Researcher: The target is a ComGF family competence protein from Bacillus, possibly a single domain of it: MVYMFIAGTAVSMFHLFLSPAVNEDDIRPEEWTITAEQMLKECKEAEDIKVKNNGRVLELKNSLGDAVRYEPYRTLIRKRVNSKGHMPMLQHVKRVKFRLEDHHVIFDVIGLNGKKYRAAFPIYHSG

The starting binder is an antibody Fv: VH: EVQLVESGAEVKKPGSSVKVSCMASGGTFSKDAFSWVRQAPGQGLEWMGGIDLILGTINYAQKFQGRVTITADASTSTVYMELSSLRSEDTAVYYCARESFDYDDDSEFYYKMVWGQGTTVTVSS VL: QSALTQPASLSGSPGQSITISCSGSSSGIGRVYPDSWYQQHPGKAPKLIIYDDKPASSGVSDRLSGSKSGTTASLTISGLQAEDEADYYCSSLTGNNVYVFGGGTKLTVL

Co-folded model of the target and the binder:
């Protein structure tokens, strides 16, 4: 890339560009926030909520009658609707665990870098 | 019943290329990921690369970067692996593997992995 | 050097329990977490036996179990039988959808 355009400093620019400053194993804070906020909204509006597959799958029935699932796929969490499609929601995931506790869905994630993330979604529909 | 059938054994000379095919049957081809794994005689398993047809991505192990090319043909449900600039050290059995995730029946066996029978590639003068 | 470390060989007597370890290495930025185990008999393709610390299919003997702690995974085989004599590999899917295999463990049943 930049290496060949600045001959006198090409090595420096090449090393700066190729420097491993990017941690590809990190969950991006923006992705976490967007995913958690979307799950929160869907849990608030859901007509039914189930946790399946030993906590790996969150299944919601929305007001349109659609079955919405969040499930792990390789190193990501994907969203599917009516058992179709593939919408990647959160990348760099090693483990996921959903739990139903009283009036909340608990969403636990371990990232590829070992960092732990947790969110809790109030369940208004069951009330 | 998902099955993978690989192409037949190959004998190649150093410096040439080999292209191994892996024909998939059963399931939905475009919803799975495929890997190529090789095993030299008396040695362990070595992942070469893979293609994820859902994500539309191809990844290669660093060791093979520049020598391996993985492609897919959806019309024939076939994945290919081509290894160029062959050396005697490339003599191995080459496996394809297909993985899929099935959570829909709430089965405890949600992850499926199916292997081809292996293709022996011999590189000799 | 594999990012997953296994003993090269282990042996046990019929009826014994044996545990094969698999340790992921730290790279400073990320960690390698073993998530699966494969069994390979001579002349055969590998077979996935453990995924996410659970049997991968109903065809996997209930004598085989997996566990993990941190970046270390273990495969335990109880009540060793002759058919357990095979090569065993741990594996991990790392970032950017790159797989890593351990070096393999040759299990001998004496």
């Amino acid at each position: 890339m930049v290496y060949m355009f600045i001959a006198g400093t090409a090595v420096s620019m090449f090393h700066l560009f190729l420097s491993p400053a990017v941690n590809e194993d990190d969950i991006r804070p923006e992705e976490w926030t967007i995913t958690a906020e979307q799950m929160l909204k869907e849990c608030k509006e859901a007509e039914d909520i189930k946790v399946k597959n030993n906590g790996r799958v969150l299944e919601l029935k929305n007001s349109l009658g659609d079955a919405v699932r969040y499930e792990p796929y390789r190193t990501l969490i994907r969203k599917r609707v009516n058992s179709k499609g593939h919408m990647p929601m959160l990348q760099h995931v090693k483990r996921v665990k959903f739990r139903l506790e009283d009036h909340h869905v608990i969403f636990d994630v371990i990232g590829l870098n070992g960092k732990k993330y947790r969110a809790a979604f109030p369940i208004y529909h069951s009330g | 019943e998902v099955q993978l059938v690989e192409s037949g054994a190959e004998v190649k000379k150093p410096g040439s290329s080999v292209k191994v095919s892996c024909m998939a049957s059963g399931g939905t081809f475009s919803k799975d990921a495929f890997s190529w794994v090789r095993q030299a005689p008396g040695q362990g398993l070595e992942w070469m690369g893979g293609i994820d047809l859902i994500l539309g991505t191809i990844n290669y192990a660093q060791k093979f970067q520049g020598r391996v090319t993985i492609t897919a043909d959806a019309s024939t449900s076939t994945v290919y692996m081509e290894l160029s600039s062959l050396r005697s050290e490339d003599t191995a059995v080459y496996y394809c593997a297909r993985e899929s995730f099935d959570y829909d029946d709430d089965s405890e066996f949600y992850y499926k992995m199916v292997w081809g029978q292996g293709t022996t590639v011999t590189v000799s003068s | 050097q594999s990012a997953l470390t296994q003993p090269a060989s282990l042996s046990g007597s019929p009826g014994q329990s044996i545990t094969i370890s698999c340790s992921g290495s730290s790279s400073g930025i990320g960690r390698v977490y073993p998530d699966s185990w494969y069994q390979q008999h001579p002349g055969k393709a590998p077979k996935l036996i453990i995924y996410d610390d659970k049997p991968a299919s109903s065809g996997v003997s209930d004598r085989l179990s997996g566990s993990k702690s941190g970046t270390t995974a273990s495969l335990t085989i109880s009540g060793l039988q002759a058919e357990d004599e095979a090569d065993y590999y741990c594996s991990s899917l790392t970032g950017n959808n790159v797989y890593v295999f351990g070096g393999g463990t040759k299990l001998t049943v004496l």

How does it sit?

Modeller: Every structure and binding outcome here is a computational prediction, not a measurement. Numbering is sequential along each chain, with H: for heavy, L: for light and no prefix for the target.

The Fv covers a largely basic surface. H:D52 and H:E99 form salt bridges with the target's loop residue R74, while H:I54, H:L55 and H:F101 gather around neighbouring Y73. In CDR-H3, H:Y103 lies across N53, V57, E71 and P72, and H:D104 pairs with R69 and R80. The light chain meets strand residues K94 and R95 through L:D35 and L:D52.

Researcher: Does H:Y110->Q + L:N97->E weaken or strengthen the association?

Modeller: It is predicted to weaken it greatly. In the parent, our best design so far, H:Y110 in CDR-H3 packs against and hydrogen-bonds to R56, and L:N97 in CDR-L3 rests on R74. The variant has no reliable pose, so neither mutation can be singled out. We keep the starting design.

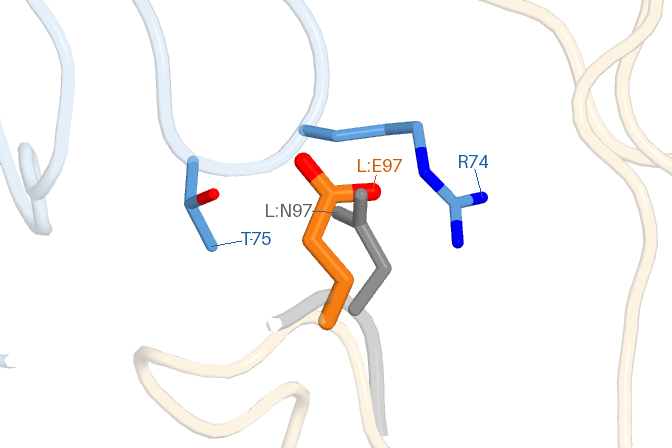
L:N97->E laid onto the parent's pose near R74 and T75, with the old side chain gray, the new one orange and target residues blue. The close-ups each come from a single predicted structure, whose polar contacts are dashed; the text goes by what most predictions agree on, which may be fewer bonds.

Researcher: Were the binder to carry L:Y33->L, how would it fare?

Modeller: Likely better than the parent, so it is carried forward. Leucine at this CDR-L1 position keeps the backbone hydrogen bond and packing with K94 but gives up G114, and H:L55 leaves L76. Those losses don't explain a gain; perhaps a smaller nonpolar group fits more easily beside the lysine.

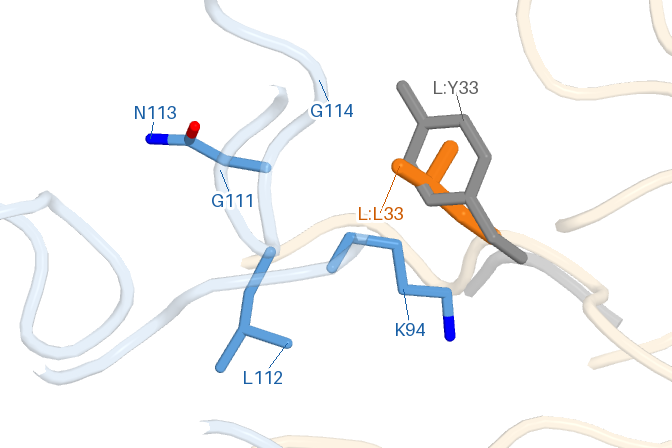
L:Y33->L beside K94 and the G111 to G114 stretch.

Researcher: What does H:E99->R do to the interaction?

Modeller: It loosens it drastically in the prediction, leaving no dependable pose. This CDR-H3 glutamate pairs with R74. Arginine removes that salt bridge and would put a positive charge against another, the likely cause. The parent stays.

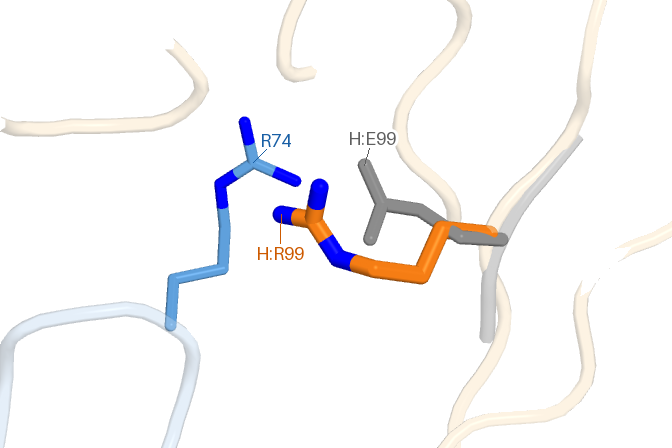
H:E99->R overlaid on the parent's pose at R74.

Researcher: Would ordering H:D52->P + H:Y110->D give me a better binder?

Modeller: Yes, a better predicted binder, and the new parent. H:D110 replaces the tyrosine's packing and hydrogen bond at R56 with a salt bridge. In CDR-H2, H:P52 surrenders the aspartate's Y73 contacts and R74 salt bridge, and simply packs against R74. Charge pairing at R56 or a stiffer loop could help, but the step doesn't separate them.

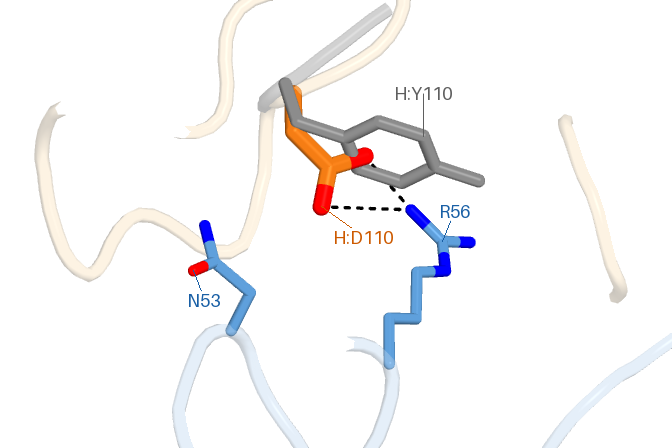
H:Y110->D with N53 and R56.

Researcher: Does L:S92->R strengthen or weaken binding?

Modeller: It weakens predicted binding sharply and is dropped. The small CDR-L3 serine hydrogen-bonds to K94, whereas arginine only grazes D25. L:L33 and L:L93 also lose their backbone bonds to K94, suggesting that a long cation unsettles the whole site around that lysine.

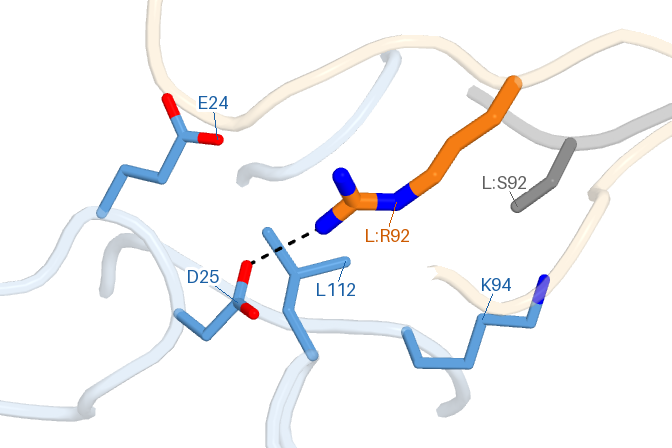
L:S92->R among E24, D25, K94 and L112.

Researcher: How would the binder fare with H:F101->K?

Modeller: Likely far worse than the parent, which stays. The CDR-H3 phenylalanine packs against Y73 and R74. Lysine hydrogen-bonds to the P72 backbone instead, which seems poor compensation for losing the ring and bringing positive charge near R74.

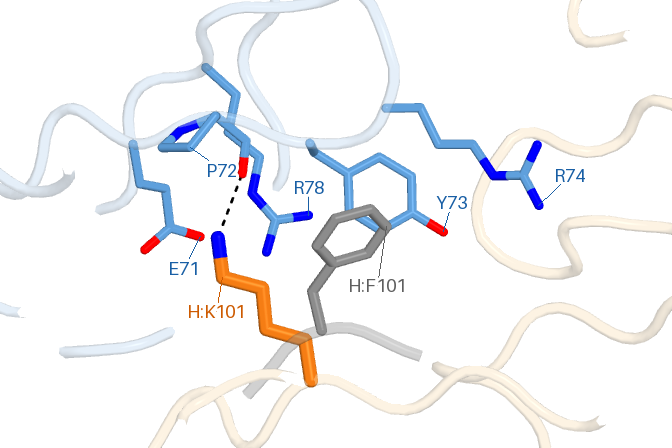
H:F101->K with P72, Y73, R74 and R78.

Researcher: Tell me what L:L33->Y + L:Y99->H does to the interaction.

Modeller: The model has it loosening, so neither is kept. The restored tyrosine holds K94, packs along L112, N113 and G114, and hydrogen-bonds to the backbone there. In CDR-L3, L:H99 merely brushes R74, like its predecessor. The richer contacts don't explain the decline. It agrees with the earlier preference for leucine, though the histidine may contribute.

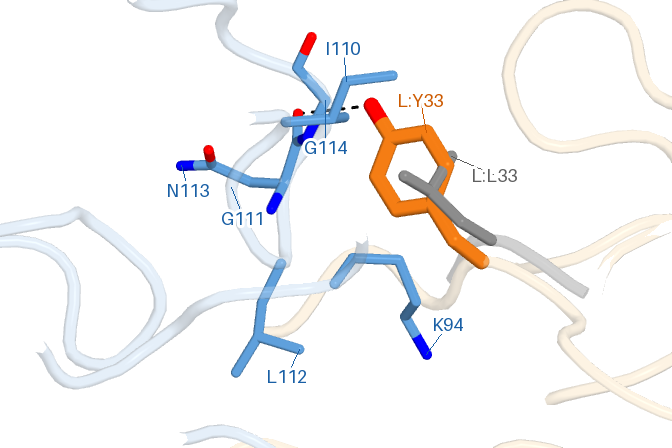
L:L33->Y beside K94, L112, N113 and G114.

Researcher: Would ordering L:D52->Y improve on what I have?

Modeller: No, it is expected to bind far worse, with no trustworthy pose. This CDR-L2 aspartate packs against R95 and forms a salt bridge with it. Tyrosine is neutral and much bulkier, and either property could be responsible. We keep the aspartate.

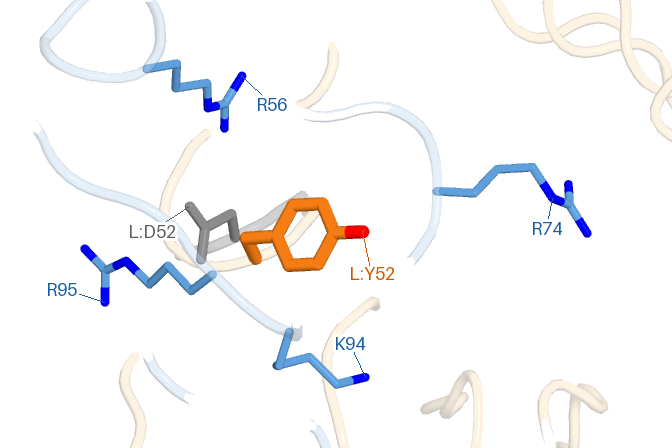
L:D52->Y placed on the parent's pose near R56, K94 and R95.

Researcher: Is the association weaker or stronger with H:Y103->M + L:L33->F?

Modeller: Much weaker, by prediction, so the parent stands. Methionine still touches V57, E71 and P72, but loses the tyrosine's N53 packing and its hydrogen bond to the P72 backbone. L:F33 keeps K94 and extends along L112 to G114. Either mutation could be costly, and a new salt bridge from H:D104 to R80 doesn't rescue the pair.

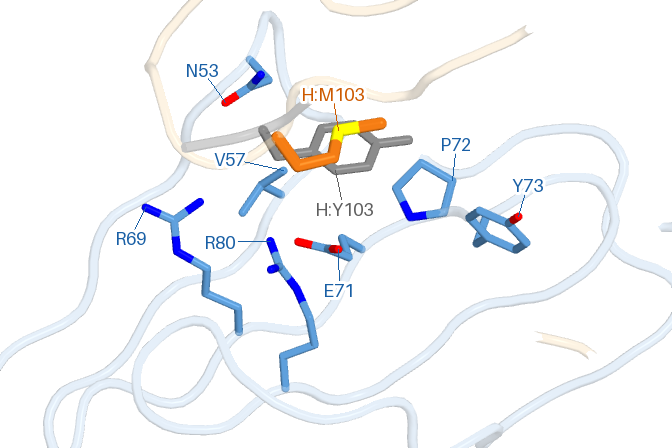
H:Y103->M with N53, V57, E71 and P72.

Researcher: If the binder carried H:K31->E + H:F101->Y, how would it compare?

Modeller: Likely better, and it becomes the parent. In CDR-H1, H:K31 sits close to the like charge of R80; glutamate turns that into a salt bridge and adds a backbone hydrogen bond to Y73. H:Y101 preserves the ring's packing on Y73 and R74 and gains a hydrogen bond to the R74 backbone. H:A33 also settles against R74. Both mutations look complementary, and neither can take sole credit.

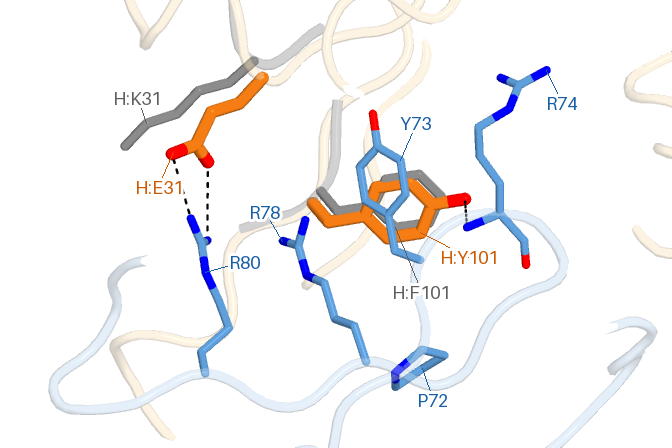
H:K31->E + H:F101->Y around Y73, R74 and R80.

Researcher: What does H:D110->H do to the interaction?

Modeller: Nothing notable; the predicted interaction holds, and the parent is unchanged. Histidine packs against R56, giving up the salt bridge there and the aspartate's contacts with N53. H:E108 loses its backbone bond to R56 too. Apparently this position can do without a negative charge.

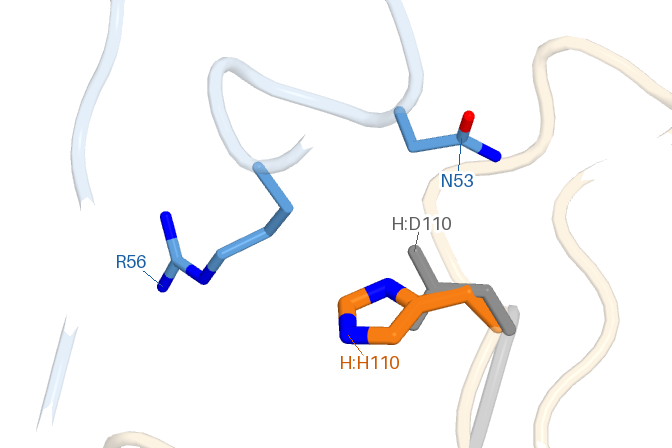
H:D110->H next to N53 and R56.

Researcher: Would H:A33->R + L:D52->Q be a better binder to order?

Modeller: No, a far worse one in the prediction, and we discard it. No credible pose emerges. Arginine would crowd R74 with bulk and like charge where the CDR-H1 alanine fits, while glutamine removes the charge paired with R95. Either could account for it.

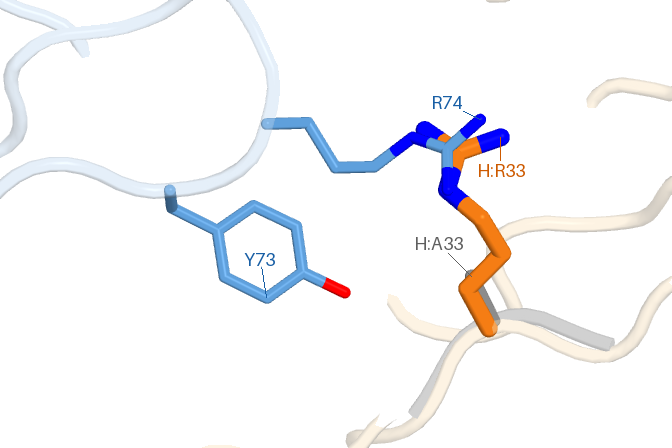
H:A33->R superimposed on the parent's pose by Y73 and R74.

Researcher: Does L:D35->E weaken or strengthen the association?

Modeller: Neither, as modelled, so the aspartate stays. Both acids at this CDR-L1 position pack against K94 and form the salt bridge. Some contacts elsewhere slip, including the backbone bond from L:L93 to K94, but the flexible lysine seems to accommodate either length.

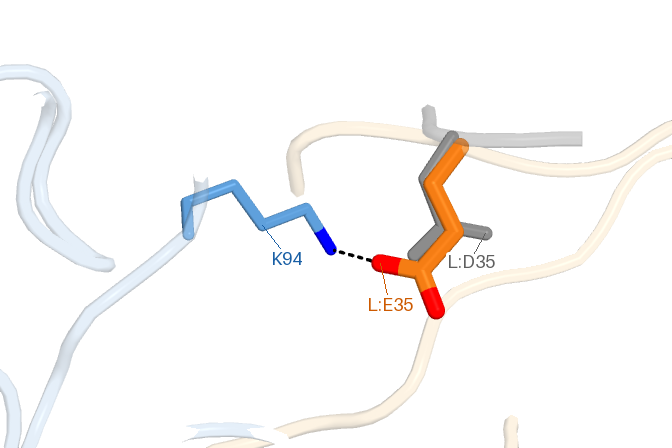
L:D35->E facing K94.

Researcher: Were it to carry H:E31->W + H:Y103->K, how would it fare?

Modeller: Likely far worse, and neither goes forward. Tryptophan keeps the backbone bond to Y73 but trades the R80 salt bridge for packing. Lysine abandons the tyrosine's patch and hardly reaches R69 and R80, both like charges. H:D104 also loses its salt bridge with R69, so the damage may spread along CDR-H3, though the blame can't be divided.

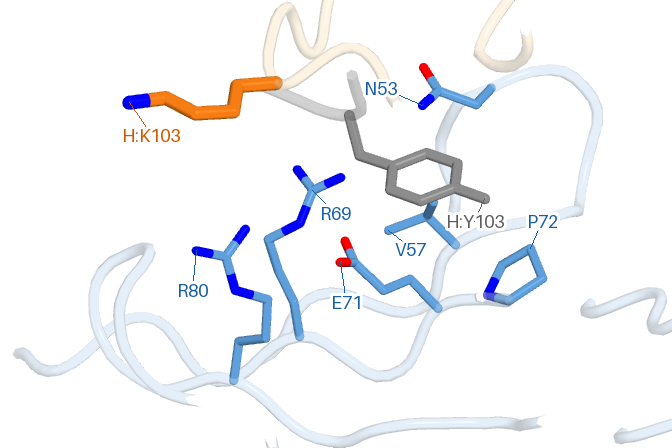
H:Y103->K with V57, R69, P72 and R80.

Researcher: Tell me what H:Y103->Q + L:L33->N does.

Modeller: It loosens the computed interaction, so we keep the parent. Glutamine hydrogen-bonds to E71 but supplies none of the ring's packing. L:N33 retains K94 and adds a hydrogen bond to the L112 backbone. Elsewhere, H:A33 and H:Y101 come off R74, and H:D104 loses its R69 pairing. The new polar bonds probably can't repay those losses.

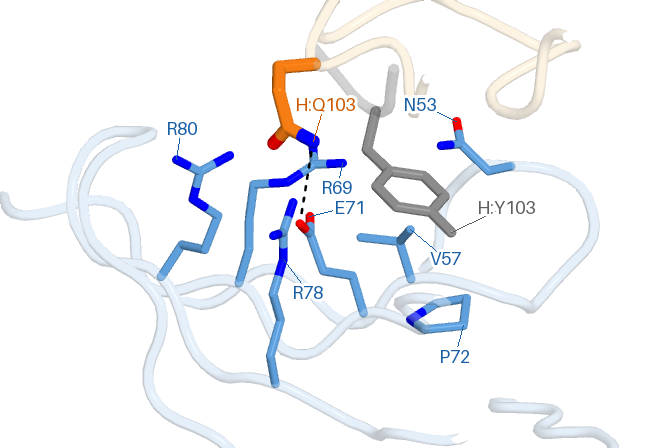
H:Y103->Q near N53, V57, E71 and P72.

Researcher: Would ordering H:D32->E give me a better binder?

Modeller: No, an equivalent one by prediction, and it isn't adopted. Either acid at this CDR-H1 position only skims Y73, so the extra length presumably has little to act on.

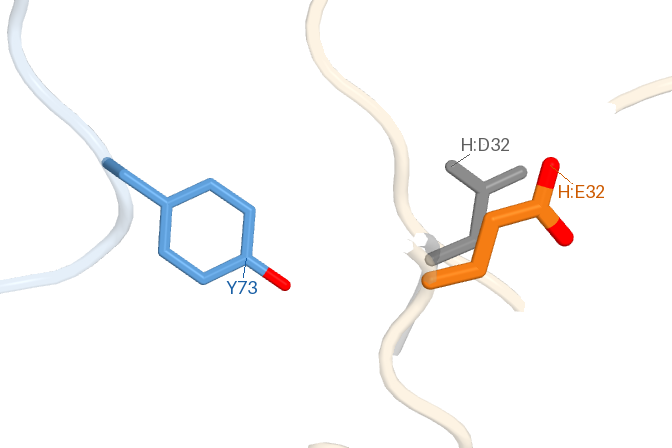
H:D32->E near Y73.

Researcher: Does H:L55->I + H:Y103->V weaken or strengthen binding?

Modeller: It is predicted to weaken it, so the parent remains. In CDR-H2, leucine packs against Y73 and H86, which isoleucine scarcely reaches. H:V103 keeps only V57 from the tyrosine's patch, and H:D105 and H:D110 lose hydrogen bonds to N53. Both β-branched side chains seem to lack reach, though their effects aren't separated.

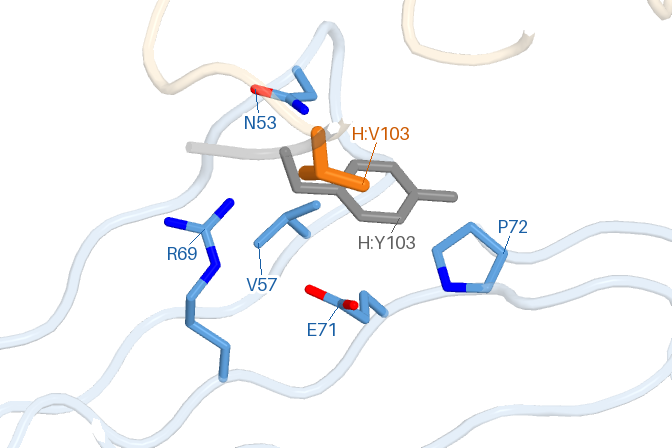
H:Y103->V with N53, V57, E71 and P72.

Researcher: Which design comes out best overall?

Modeller: The one carrying H:K31->E + H:D52->P + H:F101->Y + H:Y110->D + L:Y33->L. It is predicted to bind far better than the start, with a confidently modelled interface.

Its sequence is: VH: EVQLVESGAEVKKPGSSVKVSCMASGGTFSEDAFSWVRQAPGQGLEWMGGIPLILGTINYAQKFQGRVTITADASTSTVYMELSSLRSEDTAVYYCARESYDYDDDSEFDYKMVWGQGTTVTVSS VL: QSALTQPASLSGSPGQSITISCSGSSSGIGRVLPDSWYQQHPGKAPKLIIYDDKPASSGVSDRLSGSKSGTTASLTISGLQAEDEADYYCSSLTGNNVYVFGGGTKLTVL

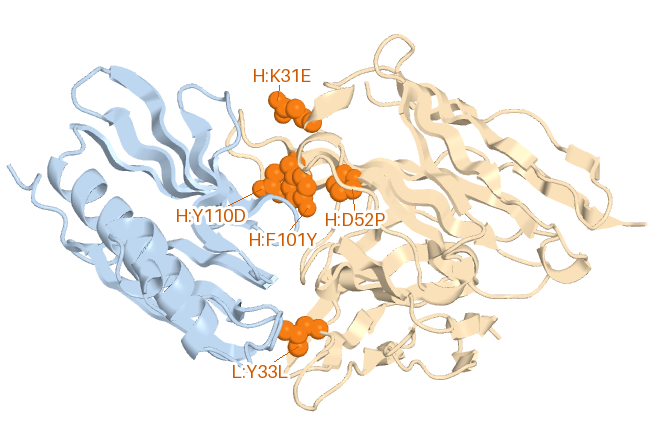
The final complex, target pale blue and binder pale orange, with side chains that differ from the start as orange spheres.

Researcher: So what does this target want from a binder?

Modeller: The predictions favor acids facing its basic residues. The clearest cases are H:E99 at R74 and L:D52 at R95. The favored design also pairs H:E31 with R80, H:D104 with R69, and L:D35 with K94, where glutamate serves equally. Not every acid is needed: H:110 tolerates histidine, and H:D52 gives way to proline in an improved pair.

They also favor rings on the E71 to R74 stretch, with tyrosines at H:101 and H:103 both packing and hydrogen-bonding to the target's backbone. Every replacement of H:Y103 fares worse, although each comes with another mutation. Keep H:L55 against Y73 and H86, and around K94 keep the small polar L:S92 and prefer leucine to tyrosine at L:33.

Avoid new arginines or lysines at this interface, since every variant introducing one is predicted to bind far worse. And don't judge by added contacts alone: tyrosine at L:33 touches more of the target, yet the predictions favor leucine.